Reading the interface between a minibinder and ribosomal protein uL11

The target is uL11, a protein of the large ribosomal subunit, here from Mycoplasmatota. The site spans strands, loops and several helices, and an 89-residue minibinder meets it mainly through its own first and fourth helices. All structures and binding verdicts here come from computation, not experiment.

Target sequence: MAKKNVVRVAKLQFNAGQAKPGPALAGLGIVMPEFTRKFNDETKNRGDEPVPVKITVFKDKSFEFQLFTSPTSYKIKQAAKIESGSKKSKTEKVGKITFEQLREIAEYKLPDLNTESLDKAILTVYGTAMQMGVEVEGIEEFIQKQGGK

Starting binder sequence: WDEYFIDFLLEWYVQDEEEFKEFIKDFVENYGKEYEEEFYEVYEELIEAKKEEQEALENEDSLEKILKVFKKLAKLFKRLKKLIQKALQ

The predicted pose of the binder on its target:
């Protein structure tokens, strides 16, 4: 037990380098400038991507936080936007990524997921892509291999 | 809560059925009481569909059946996401 008197755990999200005081932080009762400075410093090299954060607040109003990788749906949208080279395609159809792009996202998300299996992580990310209407090249071959062991 | 954050939360909670149940309960009590019945209906269907997914993959079911379960899950997640967004308005 690192800190003995946890009084609150909150999950929030800020864009990298852009955390600032607001109602969500005020409700936690922590020293907001301290949090925003640390968060922004730790995320300054992540561009402007969304960063989920888990904040643990202790009885003495101190806090710890854990950063997560960017949301899966954000990564998929980002990958699908580059599928047609330097310019978007002529259509606004669902978007498309390759299996390799899907696998890379799954590898990126693996630390945030409750699995040690890259194959299961790939299926999780594929589920998000399907929800978004993004097609994945080569996914059917991968799924068949799952059933073949 | 933007769309990406909701997606992150659902991805997080679906990994642990007990945590997911607690999230739904807390969310309904604080924000979604107007939609309580639909929240629990979608939650129950989603939990059942996750079990169908696990069984289909473990039993080496046909590609067609596996994809059908994935499509079912995608619809359920989308429906739950819309409920969350509506309740937060």
């Amino acid at each position: 037990m690192a800190k003995k008197n946890v009084v609150r755990v909150a999950k929030l999200q800020f864009n990298a380098g852009q955390a600032k005081p607001g109602p969500a932080l005020a409700g936690l009762g922590i020293v907001m400038p301290e949090f925003t400075r640390k968060f922004n410093d730790e995320t300054k090299n992540r561009g402007d991507e969304p960063v989920p954060v888990k904040i643990t607040v202790f009885k003495d109003k101190s806090f710890e936080f854990q950063l997560f990788t960017s949301p899966t749906s954000y990564k998929i949208k980002q990958a699908a936007k580059i599928e047609s080279g330097s310019k978007k395609s002529k259509t606004e159809k669902v978007g498309k990524i390759t299996f390799e792009q899907l696998r890379e996202i799954a590898e990126y998300k693996l630390p945030d997921l409750n699995t040690e299996s890259l194959d299961k992580a790939i299926l999780t990310v594929y589920g998000t892509a399907m929800q978004m209407g993004v097609e994945v090249e080569g996914i059917e071959e991968f799924i068949q291999k799952q059933g073949g062991k | 809560w933007d769309e990406y954050f909701i997606d992150f939360l659902l991805e997080w909670y679906v990994q642990d059925e007990e945590e997911f149940k607690e999230f739904i309960k807390d969310f309904v009590e604080n924000y979604g009481k107007e939609y309580e019945e639909e929240f629990y209906e979608v939650y129950e269907e989603l939990i059942e569909a996750k079990k169908e997914e696990q069984e289909a993959l473990e039993n080496e079911d046909s590609l067609e059946k596996i994809l059908k379960v994935f499509k079912k899950l995608a619809k359920l997640f989308k429906r739950l996401k819309k409920l969350i967004q509506k309740a937060l308005q």

Each step is made from, and compared with, the reference: the best design so far. Substitutions are always in the binder, and the residues they touch belong to the target.

Q: Step 1 is p.Gln15Met + p.Leu57Lys + p.Lys78Arg. Gln15 lies against target Leu113 and Asn114, hydrogen-bonding with the latter; Leu57 touches Leu123, and Lys78 grazes Gln131. What happens?

A: Predicted binding is much weaker, and the reference stays. The variant cannot be placed reliably, so its contacts are unknown. Losing the amide at 15 or putting a charge beside Leu123 could each be responsible.

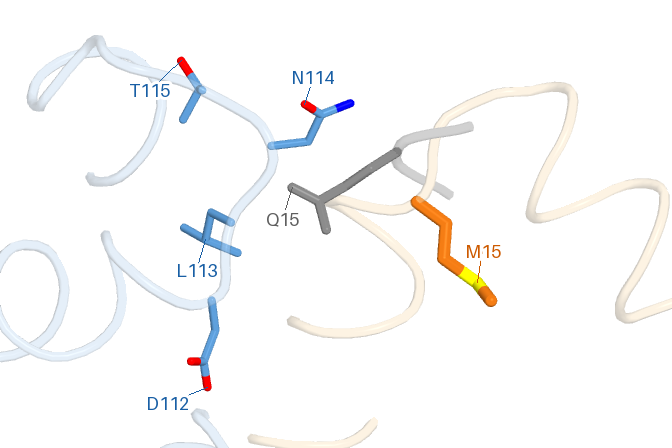
The p.Gln15Met variant laid onto the earlier pose near target Leu113 and Asn114, with the old side chain gray, the new one orange and target residues blue. In every panel, a dashed line is a polar contact in that particular model; the text follows the consensus of the predictions, so the two can differ.

Q: Step 2 is p.Gln15Val + p.Phe77His + p.Lys81Arg. Gln15 bonds with target Asn114, while Phe77 and Lys81 only brush Gln131. How does it fare?

A: The predicted effect is negative, so it is dropped. Val15 touches Asn114 but loses the hydrogen bonds and Leu113, a plausible cause. His77 stays marginal, Arg81 makes no lasting contact, and binder Tyr4 and Asp7 each lose a hydrogen bond.

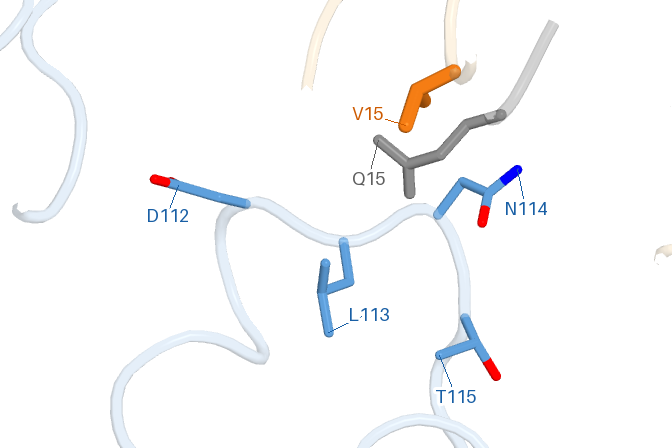
Position 15 in p.Gln15Val, beside target Leu113 and Asn114.

Q: Step 3 is p.Val14Ser + p.Phe70Met. Val14 has no regular partner; Phe70, in helix 4, rests against target Leu123, Tyr126, Met130 and Ile143. What follows?

A: Predicted binding is stronger, and this becomes the reference. Met70 keeps those partners except Ile143, Ser14 stays out of contact, and binder Leu57 leaves Leu123. The contacts do not explain the gain, though flexible methionine may fit this hydrophobic patch more comfortably.

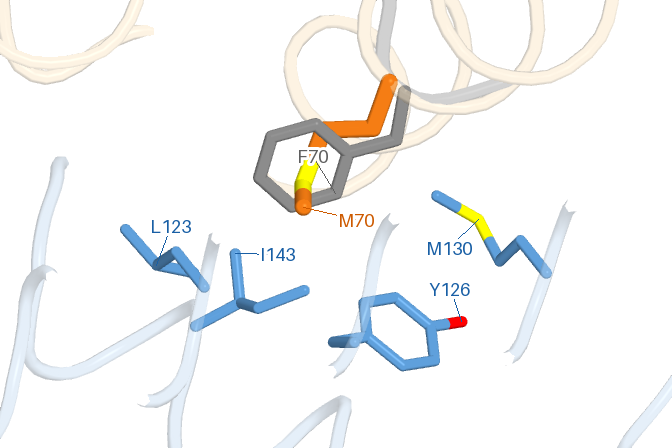
The p.Phe70Met substitution among target Leu123, Tyr126, Met130 and Ile143.

Q: Step 4 is p.Phe8Trp + p.Lys51Arg + p.Asp61Glu. Phe8, in helix 1, meets target Pro52, Phe68 and Pro71; Lys51 is off the interface, and Asp61 skims Gly147. What is the result?

A: Predicted binding is about the same, and the reference stands. Trp8 keeps the old partners and adds Lys11, while Arg51 and Glu61 have none. The larger ring seems to be accommodated.

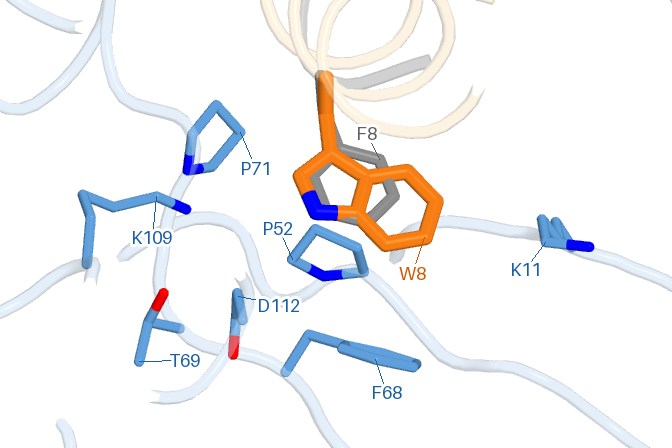
The p.Phe8Trp substitution with target Lys11, Pro52, Phe68 and Pro71.

Q: Step 5 is p.Tyr4Leu + p.Ser62Glu + p.Leu63Asn. Tyr4 lies along target Pro71, Ser73, Tyr74 and Lys77, hydrogen-bonding to Lys77. Ser62 has no partner, and Leu63 touches Glu140, Ile143 and Gln144. How does the complex respond?

A: The set is predicted to destabilize it greatly and is discarded. Leu4 reaches only Pro50 and Tyr74, Asn63 loses Glu140, and Glu62 finds no partner. Losing tyrosine's ring and hydroxyl probably hurts, as may a polar group beside Ile143.

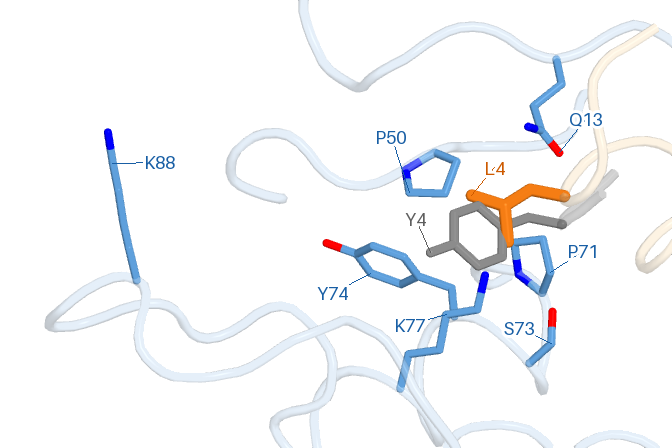
The p.Tyr4Leu substitution near target Pro50, Pro71, Tyr74 and Lys77.

Q: Step 6 is p.Asp7Lys + p.Glu60Gly. Asp7 hydrogen-bonds to target Ser73 and Gln131, and loop residue Glu60 lies against Gly147 and Gly148. What comes of it?

A: The pair is computed to be very unfavorable and is not kept. No trustworthy arrangement emerges. A long, positive lysine would be a poor stand-in for a short hydrogen-bond acceptor, though glycine might also loosen the loop.

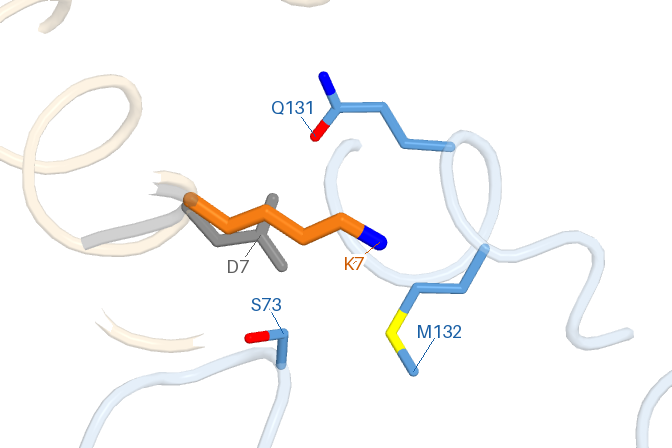
The p.Asp7Lys substitution near target Ser73, Gln131 and Met132.

Q: Step 7 is p.Phe5Tyr + p.Asp7Glu. Phe5 covers the target strand at Lys11, Leu12 and Gln13, while Asp7 links Ser73 and Gln131. What do these substitutions do?

A: Predicted binding is far weaker, leaving the reference in place. Tyr5 hydrogen-bonds to the Lys11 backbone, and Glu7 bonds only to Ser73. Binder Phe8 loses Pro71, and binder Glu11 loses Leu113 and Thr124 while pairing with Lys109. The longer side chains may unseat helix 1.

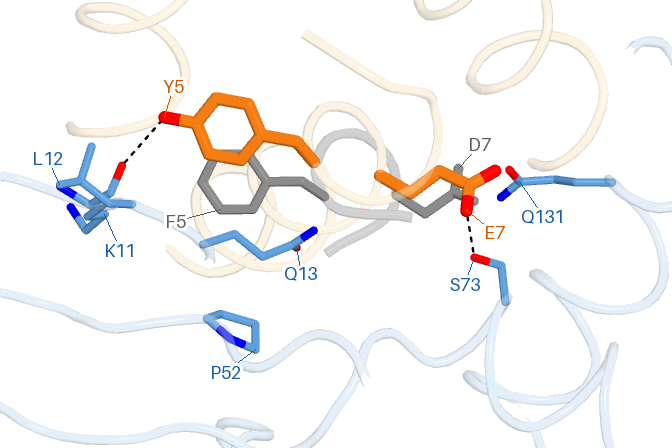
The p.Phe5Tyr + p.Asp7Glu pair with target Lys11, Leu12, Gln13, Ser73 and Gln131.

Q: Step 8 is p.Asp61Val + p.Leu63Met. Asp61 grazes target Gly147, and Leu63 sits against Glu140, Ile143 and Gln144. Where does this lead?

A: The predicted effect is neutral, so nothing carries forward. Both new residues keep the old contacts. Binder Glu11 gains a salt bridge to Lys109 and Leu57 regains Leu123, while Asp7 loses its Gln131 bond. Position 63 apparently accepts another nonpolar side chain.

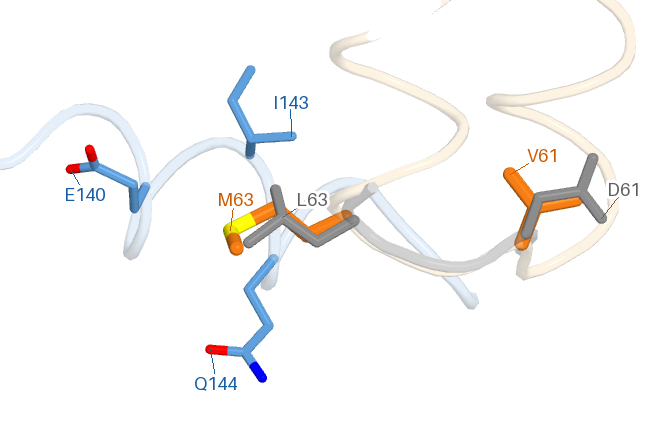
The p.Asp61Val + p.Leu63Met pair near target Glu140, Ile143 and Gln144.

Q: Step 9 is p.Gln15Leu + p.Met70Phe. Gln15 touches target Leu113 and bonds with Asn114; Met70 meets Leu123, Tyr126 and Met130. What is the verdict?

A: The predicted effect is strongly negative, and the reference holds. Leu15 touches both old partners without hydrogen bonds, and Phe70 regains Ile143. Reversing part of step 3 may cost something, but all the nonpolar replacements at 15 occur in poorer designs, suggesting that the amide matters.

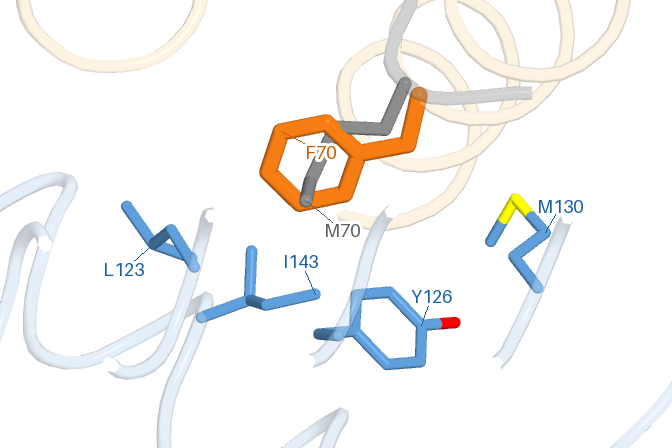
The p.Met70Phe substitution among target Leu123, Tyr126, Met130 and Ile143.

Q: Step 10 is p.Phe5Leu + p.Asp7Asn + p.Asp61Asn + p.Ser62Thr. Phe5 spans target Lys11 to Gln13, Asp7 bonds to Ser73 and Gln131, and loop residues 61 and 62 make little or no contact. What happens?

A: Predicted binding is much weaker, so the set is dropped. Leu5 retains only Leu12, Asn7 touches Ser73 without hydrogen bonding, and the loop residues stay peripheral. Binder Tyr13 and Gln15 also each lose a bond. Helix 1 likely misses the ring, the carboxylate or both.

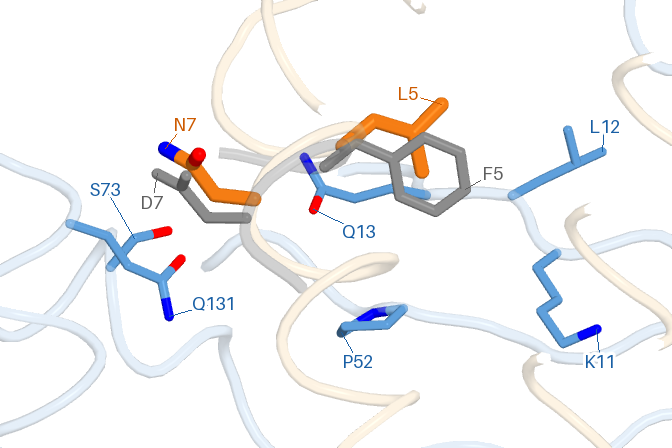
The p.Phe5Leu + p.Asp7Asn pair with target Lys11, Leu12, Gln13, Ser73 and Gln131.

Q: Step 11 is p.Phe5His + p.Asp7Gln + p.Met70Ile. Phe5 covers the target strand, Asp7 bonds to Ser73 and Gln131, and Met70 touches Leu123, Tyr126 and Met130. How does this compare?

A: It is computed to be unfavorable and is set aside. The binder settles in a different position: His5 leaves the strand, Gln7 keeps the Gln131 bond but trades Ser73 for Met132, and Ile70 trades Tyr126 for Gly127. New hydrogen bonds from binder Glu11 apparently cannot compensate.

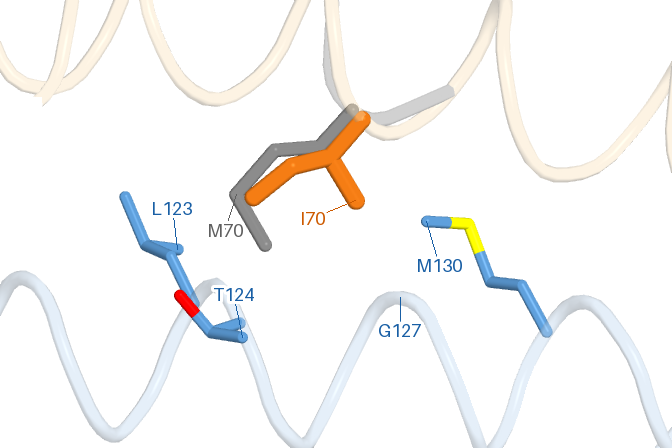
The p.Met70Ile substitution near target Leu123, Gly127 and Met130, with the old binder laid onto the new pose.

Q: Step 12 is p.Leu9Val + p.Leu67Ile. Leu9 touches target Lys11, and Leu67 touches Ile143. What is the effect?

A: The pair is predicted to destabilize the complex and is not retained. Ile67 still meets Ile143, but Val9 no longer reaches Lys11. That lost contact may matter, and both β-branched residues suit helices less well than leucine.

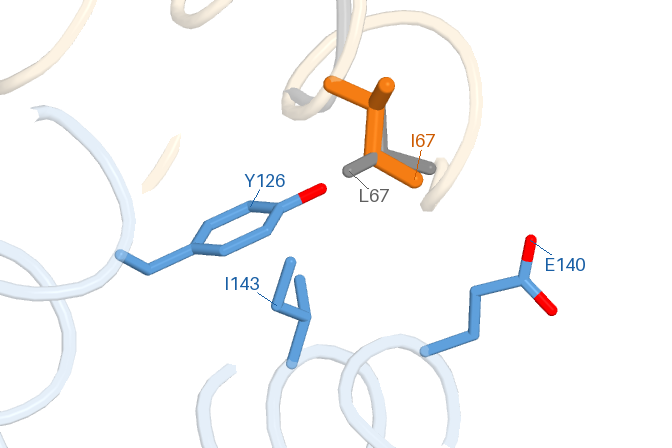
The p.Leu67Ile substitution near target Tyr126, Glu140 and Ile143.

Q: Step 13 is p.Tyr4Val + p.Ile66Tyr. Tyr4 stretches from target Pro71 to its hydrogen-bond partner Lys77, and Ile66 touches Ile143. How does it turn out?

A: Predicted binding is far weaker, and the reference remains. Tyr66 adds Leu123, but Val4 keeps only Pro71. As in step 5, binder Asp2 loses its bond to Gln13 and Asp7 its bond to Gln131, suggesting that Tyr4 helps seat this end of the helix.

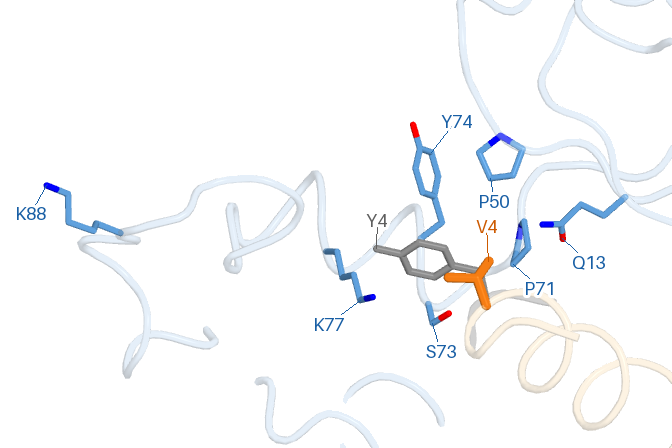
The p.Tyr4Val substitution near target Pro71, Ser73, Tyr74 and Lys77.

Q: Step 14 is p.Glu3Trp + p.Asp7Gln + p.Leu9Gln + p.Leu63Ser. Glu3 has no partner, Asp7 bonds to target Ser73 and Gln131, Leu9 touches Lys11, and Leu63 meets Glu140, Ile143 and Gln144. What results?

A: The set is computed to be highly unfavorable and is discarded. Trp3 finds Lys90, Gln9 loses Lys11, and Ser63 loses Glu140. The binder moves and Gln7 trades Ser73 for Met132, as in step 11, so glutamine at 7 may be what displaces it.

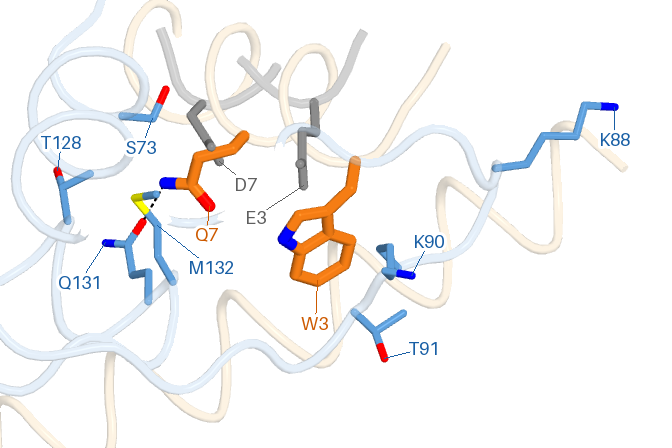
The p.Glu3Trp + p.Asp7Gln pair near target Ser73, Lys90, Gln131 and Met132.

Q: Step 15 is p.Phe8Trp + p.Glu44Asp + p.Glu60Gly + p.Lys78Arg. Phe8 meets target Pro52, Phe68 and Pro71; Glu44 is off the interface, Glu60 touches Gly147 and Gly148, and Lys78 brushes Gln131. How does it fare?

A: The set is predicted to stabilize the complex and becomes the reference. Trp8 adds Lys11, Asp44 has no partner, and Gly60 only skims Gly147. Arg78 hydrogen-bonds to the backbone of Met130 and Gln131, and binder Phe77 settles against Gln131, which loses its bond to Asp7. Since Trp8 brought no clear gain in step 4, arginine's bonds are a plausible source, though not isolated. Gly60 and Arg78 are evidently tolerable here, which points to their companions in steps 6 and 1.

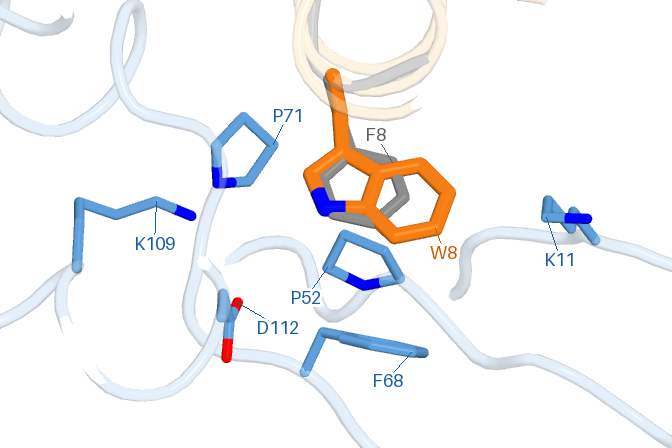
The p.Phe8Trp substitution beside target Lys11, Pro52, Phe68 and Pro71.

Q: Step 16 is p.Trp12Tyr + p.Lys51Arg + p.Leu63Val. Trp12 rests against target Lys11 and Phe68, Lys51 has no partner, and Leu63 meets Glu140, Ile143 and Gln144. What happens?

A: The predicted effect is positive, giving a new reference. Tyr12 and Val63 keep the old partners, and Arg51 has none. Binder Leu67 gains Tyr126, and Glu11 forms the Lys109 salt bridge, although poorer variants have that too. The smaller side chains may allow closer seating, but none can be credited alone.

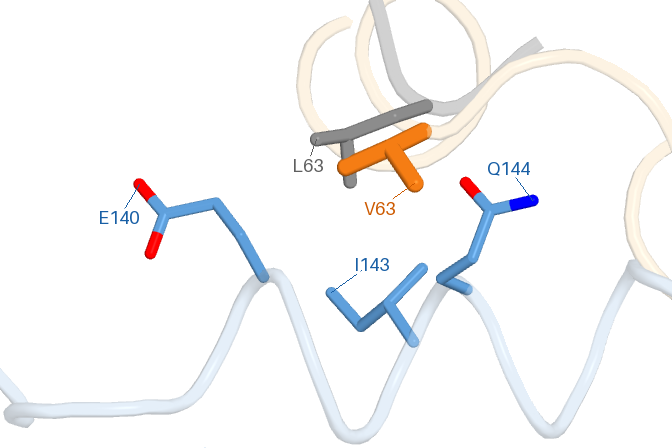
The p.Leu63Val substitution beside target Glu140, Ile143 and Gln144.

The design from step 16 is the best overall, combining the substitutions of steps 3, 15 and 16. Its interface is modelled confidently, and its predicted binding is much stronger than that of the starting design.

Final binder sequence: WDEYFIDWLLEYYSQDEEEFKEFIKDFVENYGKEYEEEFYEVYDELIEAKREEQEALENGDSVEKILKVMKKLAKLFRRLKKLIQKALQ

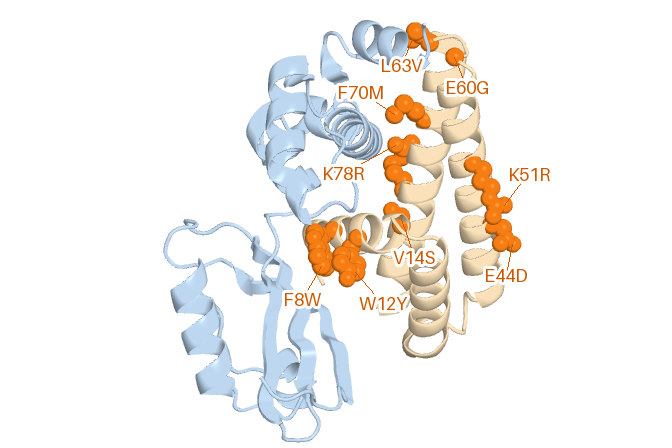
The whole final complex, with the target pale blue, the binder pale orange and side chains that differ from the start as orange spheres.

In helix 1, the predictions favor aromatic side chains: Tyr4 along target Pro71 to Lys77, Phe5 on the Lys11 to Gln13 strand, Trp8 or Phe8 by Pro52 and Phe68, and Tyr12 by Lys11 and Phe68, with Leu9 also reaching Lys11. Among these they favor precisely placed polar groups: short, acidic Asp7 for target Ser73, Glu11 for Thr72 and Lys109, and Gln15 for Asn114.

In helix 4, they favor moderately sized nonpolar residues at 63, 66 and 67 around target Ile143, methionine at 70 against Tyr126 and Met130, and arginine at 78 for the backbone of Met130 and Gln131. Since substitutions always come in groups, these preferences are inferences. The predictions argue against removing the ring at 4, replacing Phe5 or Asp7 even with close relatives, losing the leucine at 9, making 15 nonpolar or making 63 polar.